Engineer: What is the target?

Analyst: An ATP-binding cassette domain-containing protein from Corynebacterium, possibly just one domain of it. The site spans helices, a strand and neighbouring loops.

Engineer: Here is the target sequence: PQHNAVDTSQTVRDLVQTAAWLHGYSRSEARSAASEAIALVHLSDNEGDRFSSLSGGMQRRAMVAVGIAHRPDVLILDEPTSGLDPNHRASLLNIIRRLSEKTSVIMSTHISSDIEPTDRVLFLDSGHIVADVRSEELERKYGSIDAAFGQLTAGVI

And the starting 90-residue minibinder: MPRLEAELQAIARALHLGGGHFSPRQVAIMERIRAIVIEYRRRHGERYVRIGGAFSPEAERTLEEVERIAAEHPDIPPEFIDAARILLRL

Computed backbone of the complex, before any changes:
């Protein structure tokens, strides 16, 4: 399957804990790291559920937990809300915002509503940064984030 | 060496992989895969994680090595291999 689709019979807990162990954590470290990561993505009530039984949005959140289980300094999210319905998109964005308080997060998106006024936005054109501004500045300069996207290429957070 | 094997089996059991009881050979193979993943992450920026991005050539080669080991040892739980696949694609 693709980057977003995983077919495993493991529970959420087992998947995240195994990922932490594969990063070099001891047994007790992996258990603790998994508990923290699962809580951070709001899946504590689902940790005993099979990954395959989760909704697509919840699976996306579980993948984030896998990625942060070893406590990286920087988390890069490539189109993280793509393909999610509005409720799951909102839930994931809230989680990403919370994570960004303690972890540096770089996010790419084609969706202007993923961007908050205080975000730093990098616009790329052919691999070059053509603008590097706060989102609220875009609204002031172009009238809306959508208008800014129309004048510029896709942004990165 | 018997203490290390016992510790590895306790780890595998605690992670609920394949019912929790693995032969010393199974544990050795699982640890070999772990070592491959650890080395890949050390070389390619364990401080950084990319989710949803393109699968790097180095990650592809590492995954191919893991898949080769998995094919040689079909008694390794597929769930363990799935976890490694997921992690290497980040």
């Amino acid at each position: 399957p693709q980057h977003n689709a995983v077919d495993t019979s493991q529970t959420v807990r087992d998947l995240v804990q195994t990922a932490a162990w594969l990063h070099g954590y001891s047994r007790s470290e992996a258990r603790s790291a998994a508990s923290e990561a699962i809580a951070l993505v709001h899946l504590s009530d689902n940790e005993g559920d099979r990954f395959s039984s989760l909704s697509g949005g919840m699976q996306r959140r579980a993948m984030v937990a896998v990625g942060i289980a070893h406590r990286p300094d920087v988390l890069i999210l490539d189109e993280p809300t793509s393909g999610l319905d509005p409720n799951h998109r909102a839930s994931l964005l809230n989680i990403i915002r919370r994570l960004s308080e303690k972890t540096s997060v770089i996010m790419s998106t084609h969706i202007s509503s993923d961007i908050e006024p205080t975000d730093r936005v990098l616009f790329l054109d052919s691999g070059h940064i053509v603008a590097d501004v706060r989102s609220e500045e875009l609204e002031r300069k172009y009238g809306s984030i959508d208008a800014a996207f129309g004048q510029l290429t896709a942004g990165v957070i | 060496m018997p203490r290390l094997e016992a510790e590895l089996q306790a780890i595998a059991r605690a992670l609920h992989l394949g019912g929790g009881h693995f032969s010393p050979r199974q544990v050795a193979i699982m640890e070999r895969i772990r070592a491959i993943v650890i080395e890949y992450r050390r070389r390619h920026g364990e401080r950084y994680v990319r989710i949803g991005g393109a699968f790097s050539p180095e990650a592809e080669r590492t995954l191919e090595e893991v898949e080769r080991i998995a094919a040689e040892h079909p008694d390794i739980p597929p769930e363990f291999i799935d976890a490694a696949r997921i992690l290497l694609r980040l």

How do they meet?

Analyst: Binder residues 47 to 51 run alongside target D73 to D78, pairing backbones, while binder helices cover target T18, W21, L22 and H23. All structures and binding effects here are model predictions, with nothing measured.

Engineer: Each trial mutates the binder and is compared with the template, the best design so far. What does E79K do?

Analyst: Predicted affinity is essentially unchanged, so the template stays. In helix 4, glutamate hydrogen-bonds to target S9 and rests against Q10. Lysine gives up S9 but keeps Q10, adding a backbone hydrogen bond. Charge seems unimportant here.

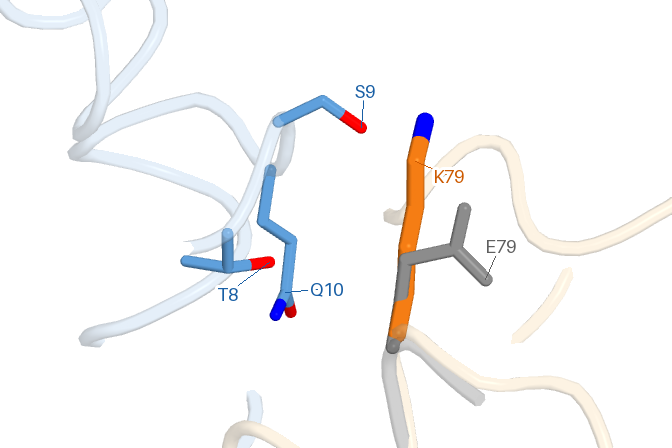
E79K beside target T8, S9 and Q10, with the old side chain gray, the new one orange and target residues blue. Here and below, any dashes link polar atoms that lie close in one sampled model; the text goes by what most predictions agree on, which may be fewer bonds.

Engineer: And L87A, in the same helix?

Analyst: It comes out level in the prediction and is not kept. Leucine touches target L22 and H23, while alanine reaches only L22. Hydrogen bonds shift elsewhere, including loss of those from binder H16 and R41. Leucine's full bulk appears dispensable.

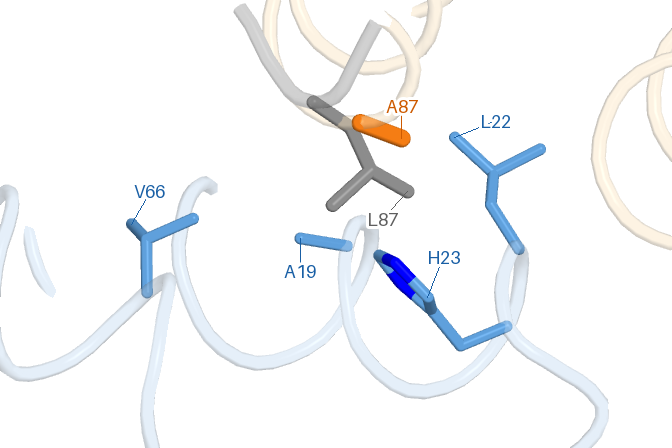
L87A with target A19, L22, H23 and V66.

Engineer: What about A14Y with I86L?

Analyst: The pair is predicted to bind worse and is dropped. A14, in helix 1, only grazes target Q17; I86, in helix 4, sits against target V6, L15 and M63. The variant has no reliable placement, so either tyrosine's bulk or leucine's different branching could be responsible.

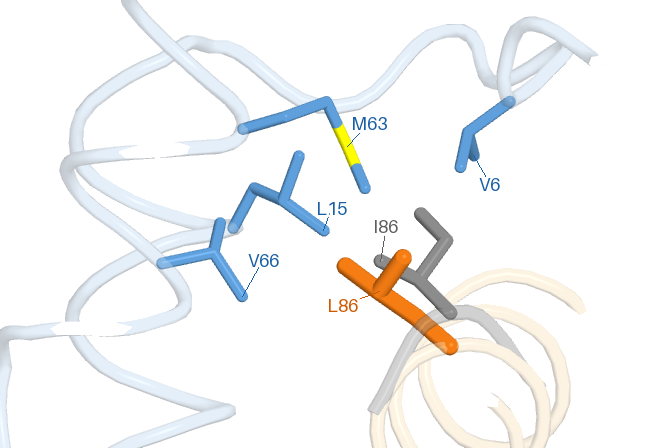
I86L with target V6, L15, M63 and V66.

Engineer: E31R together with A84R?

Analyst: Predicted affinity decreases, and the template stands. E31, in helix 2, has no consistent target contact, and A84 brushes target L22. A long, charged arginine might fit poorly beside that leucine, but the binding arrangement becomes uncertain and this trial cannot separate the mutations.

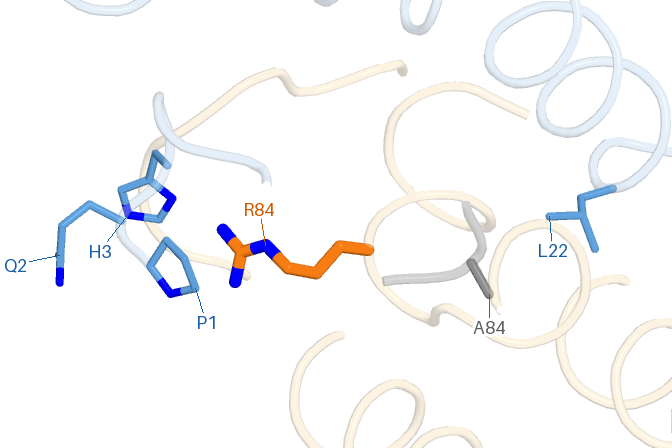
A84R, overlaid on the earlier pose, with target P1, Q2, H3 and L22.

Engineer: How does the loop mutation E46S fare?

Analyst: The predicted effect is neutral, so it is left out. Both residues hydrogen-bond to target H70 through their backbone, which probably explains why the swap is tolerated.

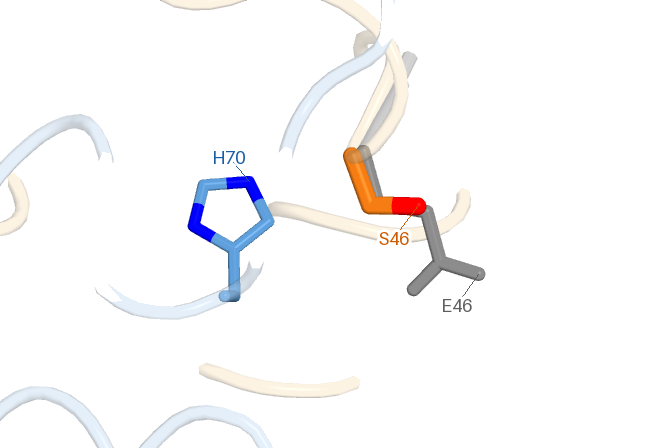
E46S next to target H70.

Engineer: H16M, in another loop?

Analyst: It comes out behind in the prediction and is discarded. Histidine hydrogen-bonds to target D14, a role methionine cannot fill, and the variant lacks a dependable pose. Yet that bond also vanishes with L87A and E46S at no cost, so its loss is an incomplete explanation.

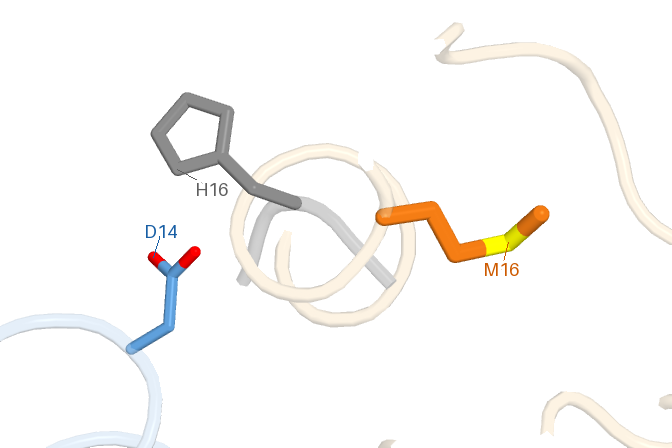
H16M, overlaid on the earlier pose, near target D14.

Engineer: What happens with G52K, just past the strand?

Analyst: Predicted affinity holds steady, as does the template. Glycine skims target D78. Lysine also approaches target H3, N4 and E79, but forms no salt bridge despite the nearby acids.

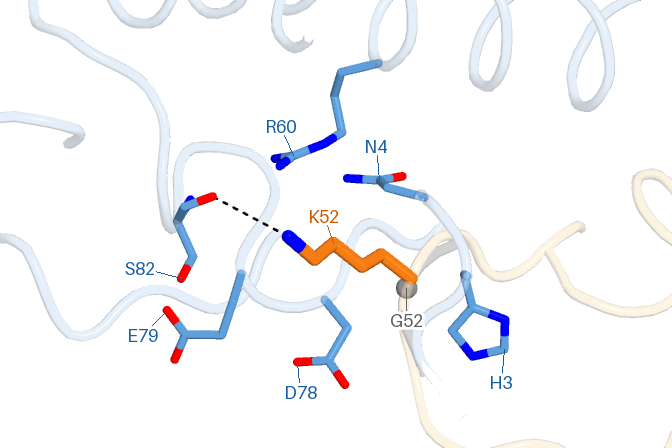
G52K among target H3, N4, R60, D78, E79 and S82.

Engineer: And R41M, in helix 2?

Analyst: The predicted effect is negative, so arginine stays. It lies against target H23 and hydrogen-bonds to it; with methionine, the complex cannot be placed with confidence. Since L87A loses that bond harmlessly, arginine's shape or charge may matter more.

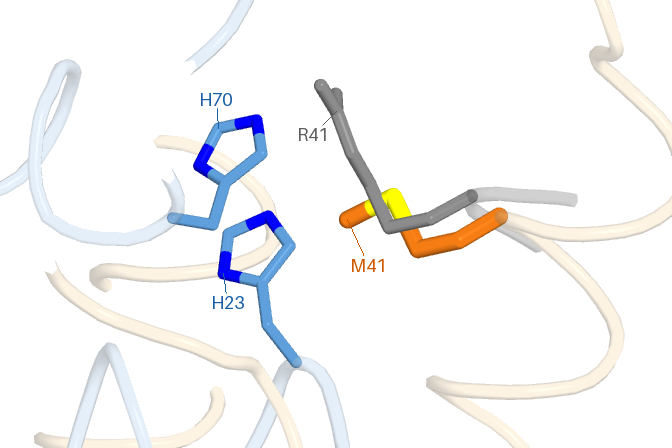
R41M, overlaid on the earlier pose, with target H23 and H70.

Engineer: What about V49S and I51V, both on the strand?

Analyst: Predicted affinity increases, and this becomes the template. V49 contacts target G67, P72 and L75. Serine lets go of L75 but hydrogen-bonds to the backbone of G67. At 51, valine keeps target L77 and trades V64 and L75 for M63. Backbone pairing survives. Smaller side chains may seat the strand better, though neither mutation can take the credit alone.

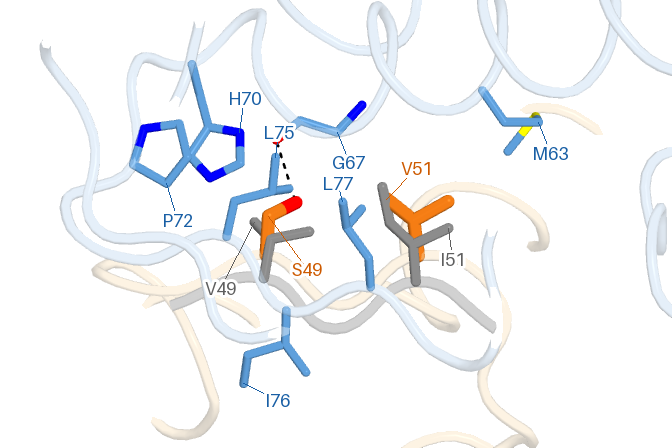
V49S and I51V with target M63, G67, H70, P72, L75, I76 and L77.

Engineer: L8R, in helix 1?

Analyst: It is predicted to bind far better and is carried forward. Neither side chain has a lasting target contact. Elsewhere, binder L15 settles against target T18 and binder E79 gains a backbone hydrogen bond to target Q10, while R41 loses its bond. The effect may be indirect, as the contacts don't explain its size.

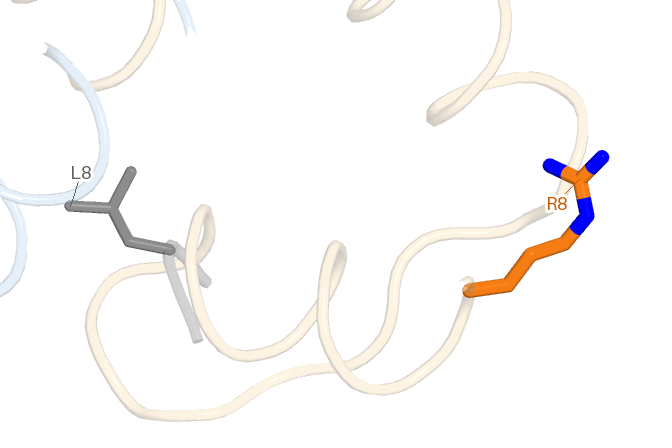
L8R, with the old binder overlaid on the new pose and no target residue close enough to draw.

Engineer: Back at position 79, what does E79N do?

Analyst: The prediction is a tie, so glutamate remains. Asparagine hydrogen-bonds to target T8 instead of S9 and preserves the Q10 contacts. This loop apparently accepts acidic, basic or neutral polar partners.

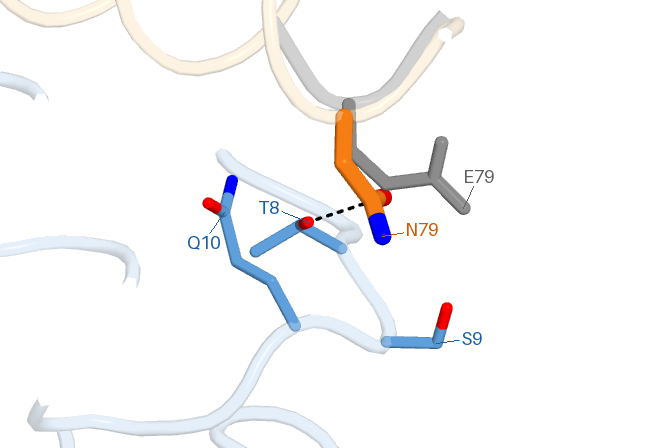
E79N beside target T8, S9 and Q10.

Engineer: And E7L, in helix 1?

Analyst: Predicted affinity decreases, and it is set aside. Glutamate just reaches target R27, whereas leucine makes no regular contact, and binder A14 loses its packing against R27. Weaker charge attraction is a possible cause, though the original contact is marginal.

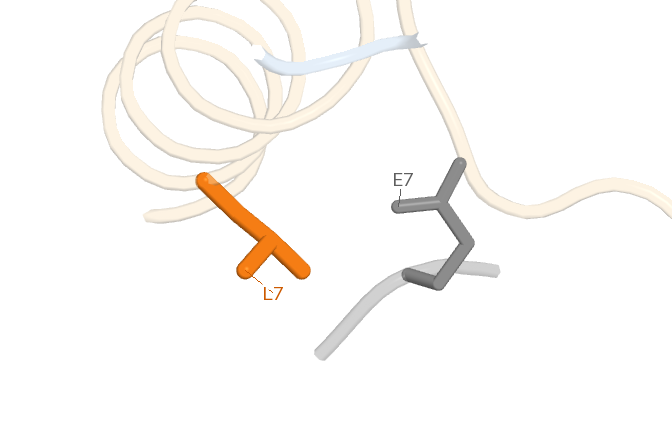
E7L, with the old binder overlaid on the new pose and no target residue within drawing range.

Engineer: E5K combined with V51A?

Analyst: The pair comes out far behind in the prediction and is rejected. Position 5, in helix 1, stays clear of the target either way. A51 retains backbone pairing but loses valine's packing against target M63 and L77. An unfilled hydrophobic space is plausible, but E5K could contribute.

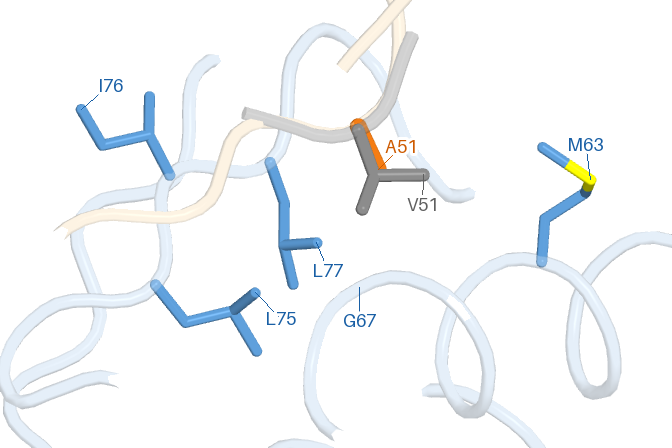
V51A with target M63, G67, L75, I76 and L77.

Engineer: What does L87V do?

Analyst: The predicted effect is strongly positive, making it the new template. Valine keeps leucine's contacts with target A19, L22 and H23. Around it, binder V37 gains packing on target L22, binder R41 regains its bond to H23, and binder S49 bonds to target H70. Valine may let neighbours settle while covering surface that alanine, on the earlier template, could not.

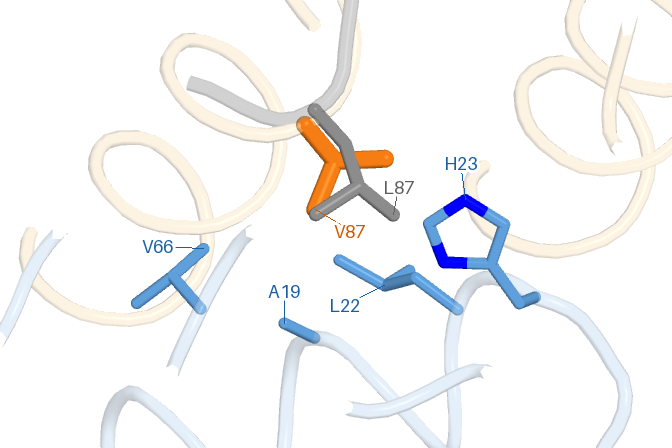
L87V with target A19, L22, H23 and V66.

Engineer: How about L17T, in the loop after helix 1?

Analyst: Predicted affinity stays about the same, so it is not adopted. Leucine lightly touches target Q10 and T18, while threonine hydrogen-bonds to target D14. A new bond may bring little when it displaces bonds to water.

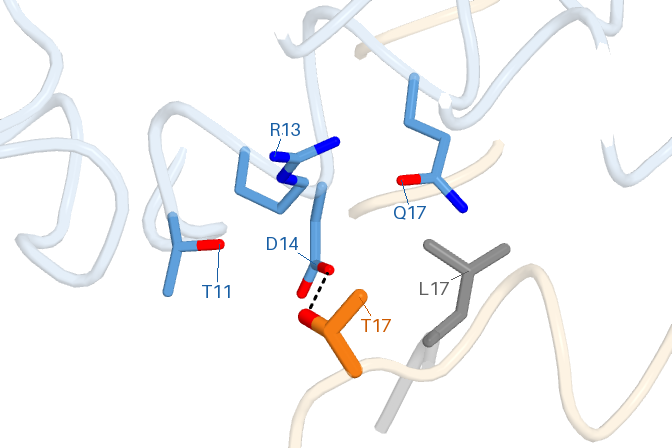
L17T, with the old binder overlaid on the new pose, near target T11, R13, D14 and Q17.

Engineer: E46D with L90W?

Analyst: That variant is predicted to bind worse, and the template is retained. D46 loses the backbone bond to target H70, as S49 loses its own, although binder Y48 gains one. At the binder's tip, tryptophan shifts contact from target G67 to M63 and V66. Either its bulk or the altered loop could disturb the fit.

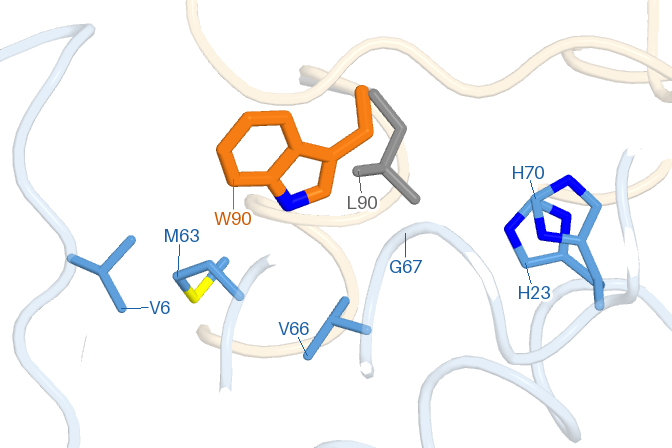
L90W with target V6, H23, M63, V66, G67 and H70.

Engineer: And E31R on its own?

Analyst: The predicted effect is negligible, and it is not kept. E31 now rests on target W21, and arginine does too, despite approaching the like charge of target R27. That points toward A84R in the earlier pair, although the template differs.

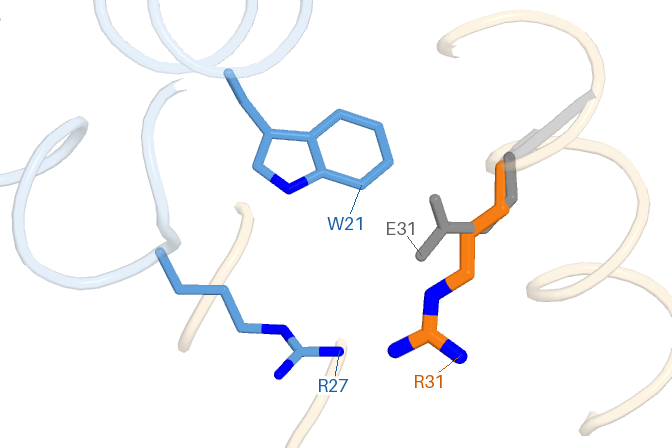
E31R beside target W21 and R27.

Engineer: Which design is best overall?

Analyst: The one carrying L8R, V49S, I51V and L87V. It is predicted to bind far better than the start, with a confidently modelled interface.

Its sequence is: MPRLEAERQAIARALHLGGGHFSPRQVAIMERIRAIVIEYRRRHGERYSRVGGAFSPEAERTLEEVERIAAEHPDIPPEFIDAARIVLRL

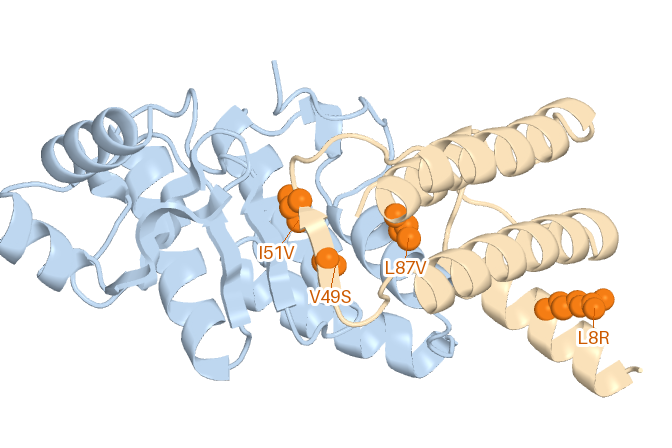
The final complex, with the target pale blue, the binder pale orange and side chains differing from the start as orange spheres.

Engineer: So what does this target want from a binder?

Analyst: The predictions favor a strand paired with target V74, I76 and D78, with binder R47 and R50 forming salt bridges to target D73 and D78. The preferred strand combines a small polar serine at 49 with a hydrophobic valine at 51.

Binder F80, I86 and a compact V87 supply hydrophobic packing against the target helices. Binder R34 hydrogen-bonds to the backbone of target W21, G24 and Y25, and R41 engages target H23. Arginine is favored at binder 8 for unclear reasons, while 79 accepts varied polar residues.

The predictions argue against replacing binder E7, H16 or R41 with the hydrophobic residues tried. More tentatively, since these come from paired mutations, they discourage alanine at 51 and bulky side chains at 14, 84 and 90.